Mutating a minibinder against a bacterial YCII-related domain-containing protein

Target sequence: MQFVVTAYDHTDPEAFNRRLENRQAHLEGIRAMAKEGTFISGGAILNDEGRMVGSTVHVEFENREALDLWLKSDPYVTGRVWNEIDVREIKLVNITT

Starting minibinder, 80 residues: MLSVEEVISLLSNNEDFDNVKLVKDTDDYALFLVEIQISYNAPSYQSLYIKYEKDEDKFYYADPKKPDDYHELSMSLLSR

The two are predicted to dock like this:
Amino acid sequence: MQFVVTAYDHTDPEAFNRRLENRQAHLEGIRAMAKEGTFISGGAILNDEGRMVGSTVHVEFENREALDLWLKSDPYVTGRVWNEIDVREIKLVNITT
Amino acid sequence: MLSVEEVISLLSNNEDFDNVKLVKDTDDYALFLVEIQISYNAPSYQSLYIKYEKDEDKFYYADPKKPDDYHELSMSLLSR
Repeated sequence: MQFVVTAYDHTDPEAFNRRLENRQAHLEGIRAMAKEGTFISGGAILNDEGRMVGSTVHVEFENREALDLWLKSDPYVTGRVWNEIDVREIKLVNITT
Repeated sequence: MLSVEEVISLLSNNEDFDNVKLVKDTDDYALFLVEIQISYNAPSYQSLYIKYEKDEDKFYYADPKKPDDYHELSMSLLSR
């Protein structure tokens, strides 16, 4: 099952520091997921000033329960970087190049 | 108090910061421009000002589009 995760960061004055503090651990987890085929694509959501204020991630998991286990453990969740998290099932189009 | 050279080394060795540049060096502070990659799959970057206040021995950051709006940078980001 494929999902889109749309997450916005906390907005307190220390939120950006927490994002930076947790960024390498988050990327390590994302790289591991990419090797397993569970991470597809993603990046930061930007505000009008070009500053990172959230994340969008395309993932593939066996089911919603497997996705929820990942979210529970992700450093951006445990480190209080992501505040509002939306999850929707999607189907990505394969573009043959 | 760190020298400008020591600050460049500290910022350049940090895994979160790319393309560290000295922008300004005064008696009171040194200003640097750094980049942070924002996409997992492509080389896309956000720019950030890092200010080192020499007498305080503290680091601050600002969005280059709001260069007067500094916030203290957590020292844990600069520790090894």

The site on the target, a bacterial YCII-related domain-containing protein, comprised helical residues from F16 to I30, strand residues including I40 to A44 and L46, and a loop from D48 to M52. The structures and binding effects described here, however plausible, were all computed rather than measured. Each design was made from the working design, the best so far, and compared with it. Mutations were carried forward only where stated.

The first design made S39L in a binder loop, where the serine only grazed target G42 and G43. Its predicted effect was to reduce binding. Leucine made no closer contact, while binder I38 lost target M52 and binder N41 lost target S41 and G42. The larger side chain probably disturbed its neighbours.

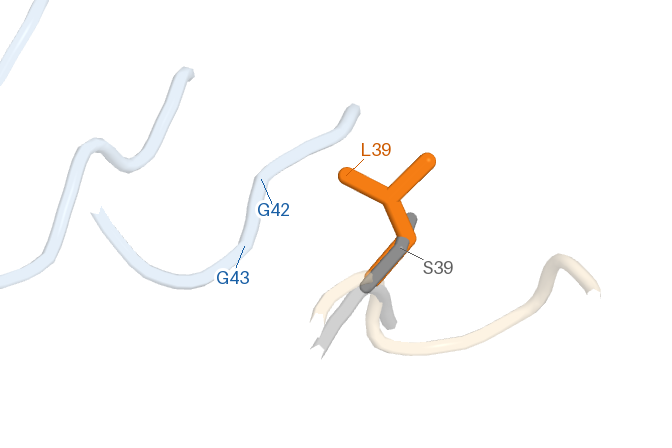
S39L beside target G42 and G43, with the old side chain gray, the new one orange and target residues blue. These views use one predicted model apiece and draw its polar contacts as dashes; a bond that most other predictions lack is treated as absent in the text.

The loop mutations D16A and L73E came together. D16 had formed a salt bridge with target R23 and a hydrogen bond with Q24, while L73 had brushed target N17 and L20. As a pair, they appeared to disfavor binding strongly in the prediction. No reliable bound arrangement emerged, so contacts could not show which mutation was responsible.

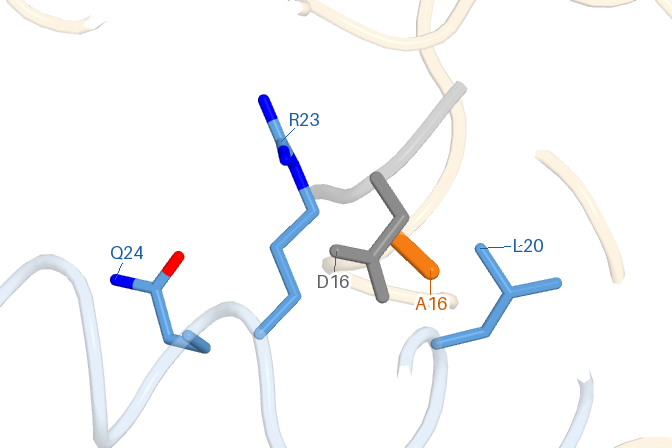
D16A with target L20, R23 and Q24.

Next, E15Q was paired with Q46V. Loop residue E15 had rested on target Q24 and hydrogen-bonded to it through its own backbone. Strand residue Q46 had lain against target R51 and M52, bonding to the M52 backbone. With both mutations in place, predicted engagement of the target was about unchanged. Q15 kept the glutamate's contacts, and V46 met target L46 and M52, perhaps offsetting the lost bond with nonpolar contact.

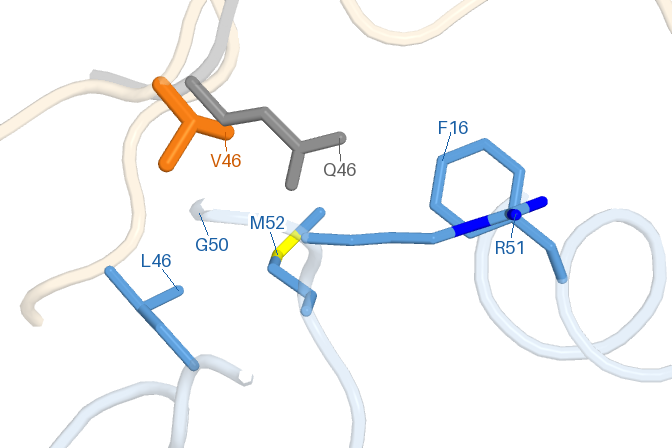
Q46V with target L46, R51 and M52.

N41Y replaced a loop asparagine that touched target F39 and S41 and hydrogen-bonded to the G42 backbone. Relative to the working design, it lowered predicted binding. Tyrosine kept only the S41 contact, and binder Y40 lost its backbone bond to target G42. The ring may have unsettled this loop, outweighing a new salt bridge from binder D63 to target R51.

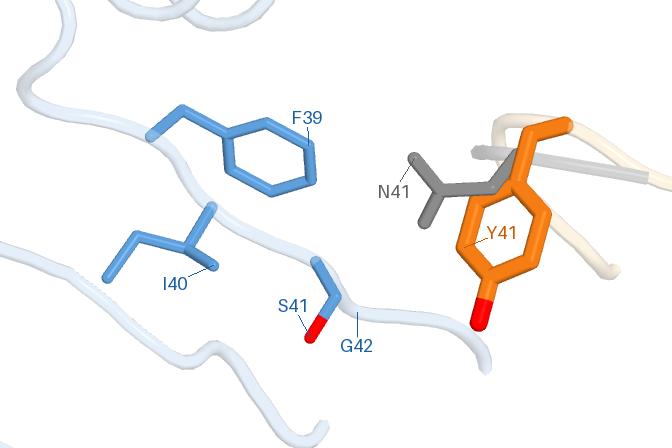
N41Y with target F39, I40, S41 and G42.

Another design combined E15F, at the contact with target Q24, and Y40T. Binder Y40 had reached from its loop in among target H26, L27, I30, F39, G42 and G43, hydrogen-bonding to H26 and pairing backbones with G42. Together, the mutations were predicted to disfavor binding heavily. The binder could not be placed with confidence. Loss of the ring was a plausible cause, though E15F may have contributed.

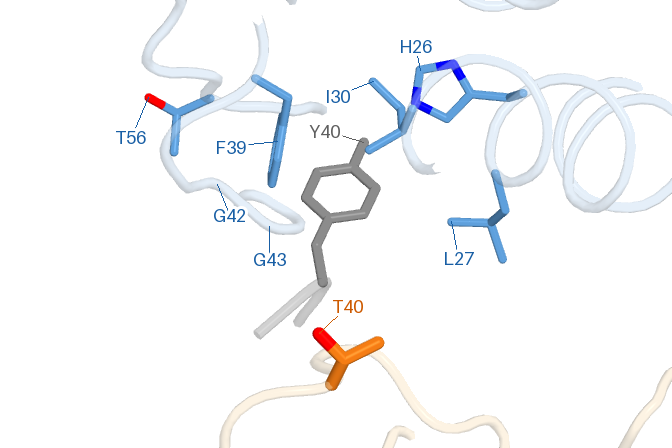
Y40T, laid onto the earlier design's pose, with target H26, L27, I30 and F39.

Y40F removed just the hydroxyl from the tyrosine that bonded to target H26. With phenylalanine in place, the target was predicted to be engaged less well. The ring still contacted target L27, I30 and F39, but the hydrogen bonds to H26 and G42 were gone. This suggested that the hydroxyl both supplied a polar contact and helped seat the residue.

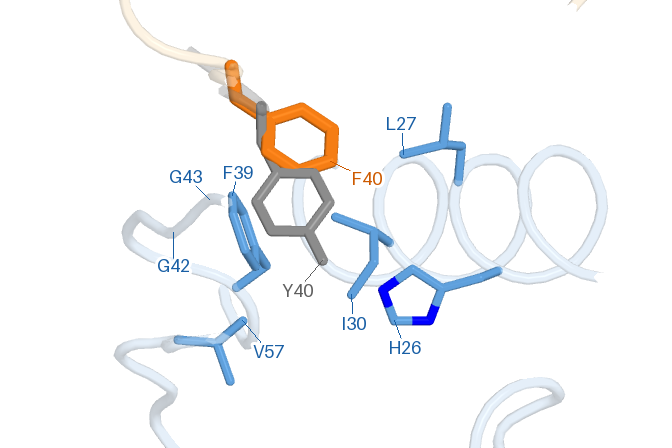
Y40F with target H26, L27, I30, F39 and G42.

Y40E changed the same tyrosine, alongside L77V in the binder's second helix, where leucine had leaned on target L20 and E21. The expected effect was weaker binding. E40 only skimmed target L27, and V77 retained target L20 alone. A carboxylate probably suited the largely nonpolar pocket poorly, although the mutations were not separated.

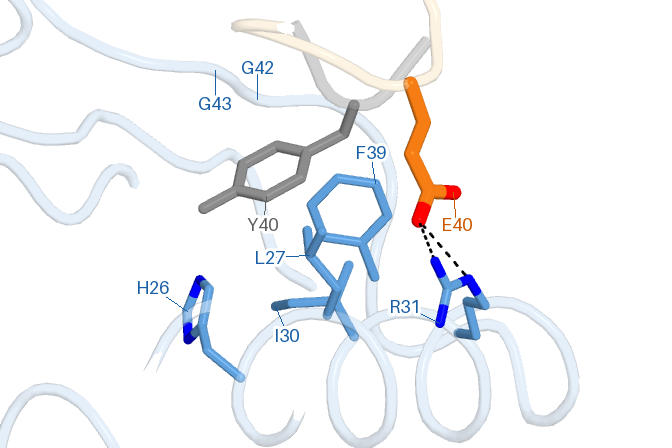
Y40E with target H26, L27, I30 and F39.

Y61Q altered a strand tyrosine lying against target F16. Taken on its own, it appeared about neutral for predicted binding. Glutamine still reached F16, so an aromatic ring seemed unnecessary there. Elsewhere, gains at target I40 and P13 may have balanced losses at E49 and N17.

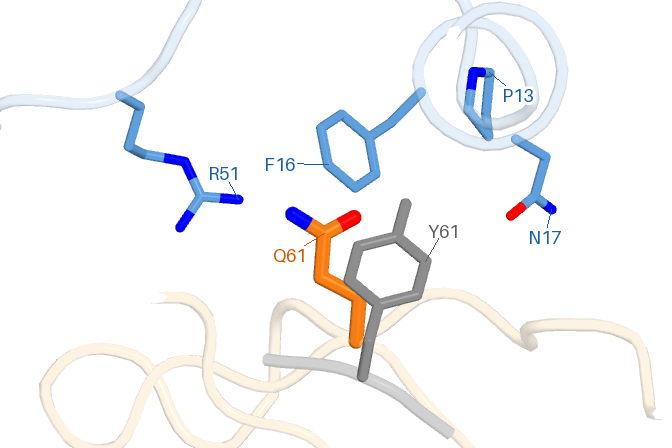
Y61Q with target P13, F16, N17 and R51.

E15M and Y40L replaced the glutamate on target Q24 and the tyrosine bonded to target H26. With these in place, modelled engagement was poorer than for the working design. M15 lost Q24, as did binder D16. L40 kept target L27, I30, F39 and the G42 backbone bond, but not H26. Lost polar contacts at either position could have explained the result.

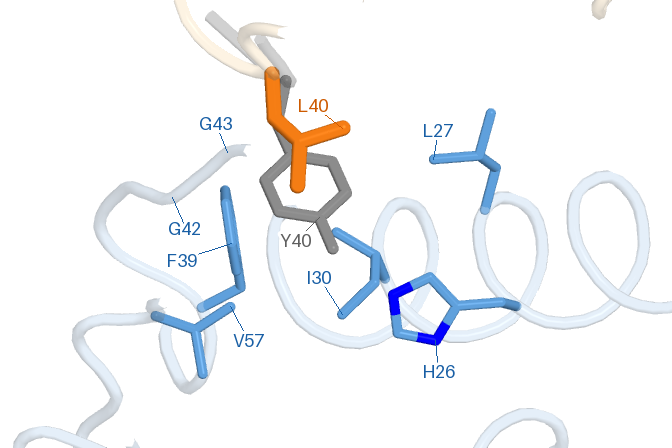
Y40L with target H26, L27, I30, F39 and G42.

D16S shortened the loop residue that paired with target R23 and bonded to Q24. Its computed effect was a reduction in binding. Serine made only glancing contact with target L20 and R23, and was probably too short to bond to this helix.

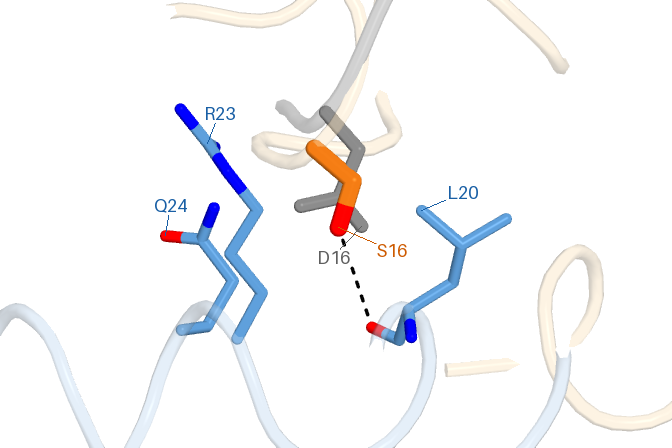
D16S with target L20, R23 and Q24.

D16S was then combined with E15H, changing adjacent residues that had held target R23 and Q24. Taken together, they appeared to disfavor predicted binding. H15 hydrogen-bonded to Q24 and S16 lay against R23, but the salt bridge was absent, and binder K65 and K66 no longer rested on target E49. Histidine apparently could not make up for the serine.

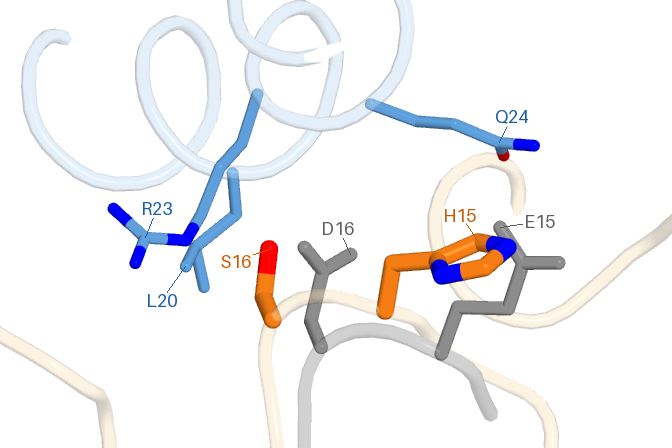
D16S and E15H with target L20, R23 and Q24.

The next design joined D16N with L77V. The aspartate had bonded to target R23 and Q24, and the leucine had touched target L20 and E21. With both in place, the target was predicted to be engaged better, and this became the working design. N16 hydrogen-bonded to target R23 and the L20 backbone, and also nestled against L20. V77 contacted target N17, L20 and E21, and binder S76 settled against E21. Unlike aspartate, asparagine can donate a side-chain hydrogen bond to a backbone carbonyl, and the smaller valine may have let the helices fit more closely. Neither mutation was tested alone, so the gain belonged to the pair.

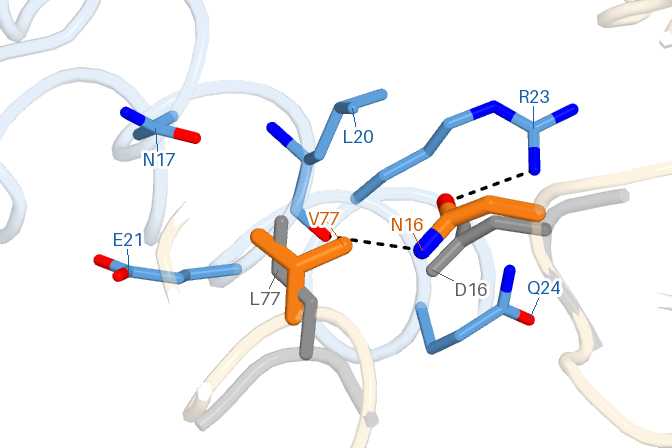
D16N and L77V with target N17, L20, E21, R23 and Q24.

I38L changed a loop isoleucine that paired backbones with target A44 and sat against A44, L46 and M52. It did essentially nothing to predicted binding. Leucine preserved all of those contacts, suggesting that this nonpolar patch accepted either shape.

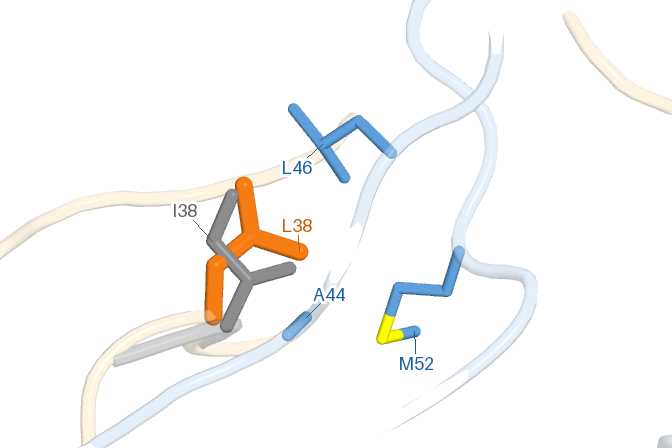
I38L with target A44, L46 and M52.

S76R replaced a serine in the second helix that touched and hydrogen-bonded to target E21. By itself, it was predicted to be roughly binding-neutral. Arginine stayed against E21 but formed neither a hydrogen bond nor a salt bridge, so an opposite charge nearby seemed insufficient for a gain.

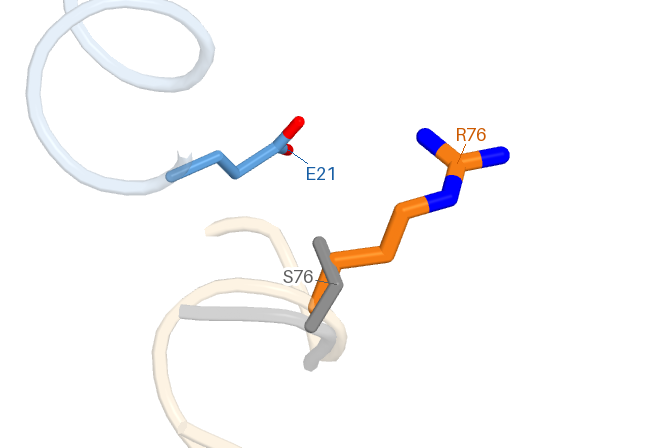
S76R with target E21.

S12T and S74L followed. S12, in the first helix, had no lasting target contact, while loop residue S74 bonded to target E21 and, through its backbone, to N17. With the pair in place, the target was modelled as engaged about as well as before. T12 remained off the interface, and L74 lost the E21 bond but kept the N17 contacts, plausibly because a backbone bond needs no particular side chain.

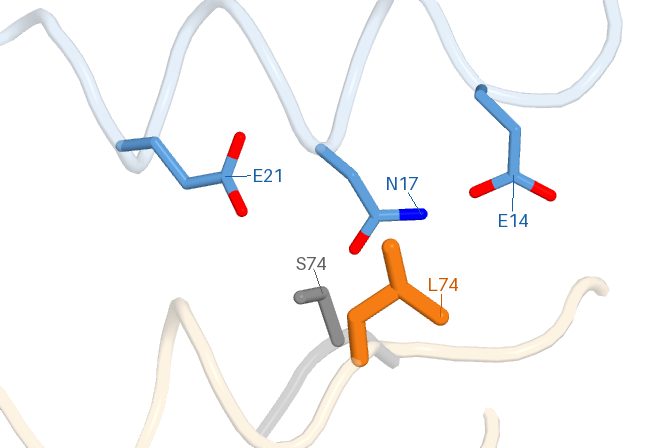
S74L with target E14, N17 and E21.

D63S removed the charge from a loop residue at the fringe of target E49 and R51. Its predicted effect was to improve binding, and it joined the working design. Serine hydrogen-bonded to the E49 backbone. That bond, perhaps with less repulsion from the acidic target loop, probably accounted for the gain, even though binder D69 now lay near E49.

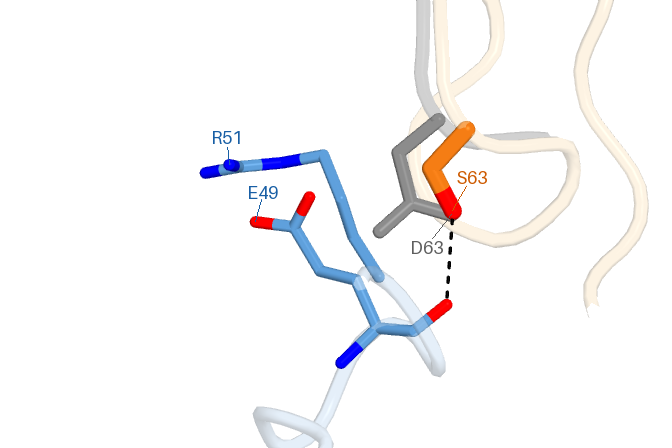
D63S with target E49 and R51.

I38P was combined with Q46Y. I38 had covered target A44, L46 and M52, and Q46 had contacted target R51 and M52, bonding to the latter's backbone. Jointly, the mutations were predicted to disfavor binding severely. P38 kept the A44 backbone bond but otherwise met only M52, Y46 touched only target G50, and binder N41 lost its bond to target G42. Reduced nonpolar cover and lost hydrogen bonds were likely causes, with each mutation's share unknown.

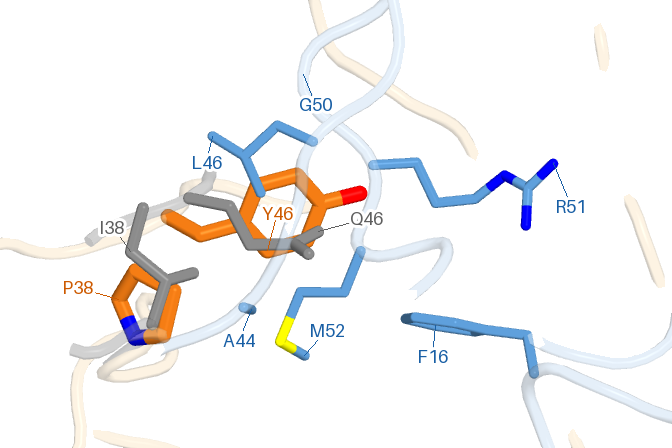
Q46Y and I38P with target A44, L46, G50, R51 and M52.

The best design overall carried D16N, D63S and L77V. It was predicted to bind far better than the starting minibinder, with a confidently modelled interface.

Final sequence: MLSVEEVISLLSNNENFDNVKLVKDTDDYALFLVEIQISYNAPSYQSLYIKYEKDEDKFYYASPKKPDDYHELSMSVLSR

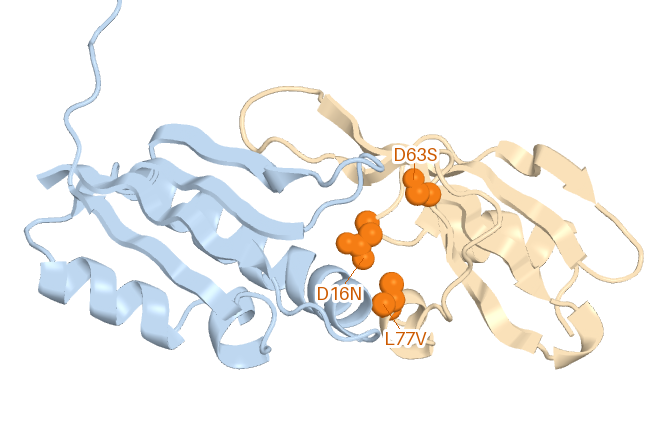
The whole final complex, with the target pale blue, the binder pale orange and side chains that differ from the start as orange spheres.

Overall, the predictions favored a binder loop laid along the target strand from S41 to A44. They preferred tyrosine at binder position 40, with its ring against target L27, I30 and F39 and its hydroxyl at H26, and every design that replaced it fared worse. Beside it, they accepted isoleucine or leucine at 38 over target L46 and M52, and favored serine over leucine at 39 and asparagine over tyrosine at 41.

On either side, the predictions favored neutral polar side chains that bonded to the target backbone: binder S63 at target E49, and binder N16 at target L20, the latter in company with binder V77. Binder Q61 and R76 were tolerated without gain, as were Q15 with V46 and T12 with L74. The predicted changes to avoid in the binder were losing the Y40 hydroxyl, adding bulk on either side of Y40, shortening position 16 to serine, and pairing A16 with E73 or P38 with Y46.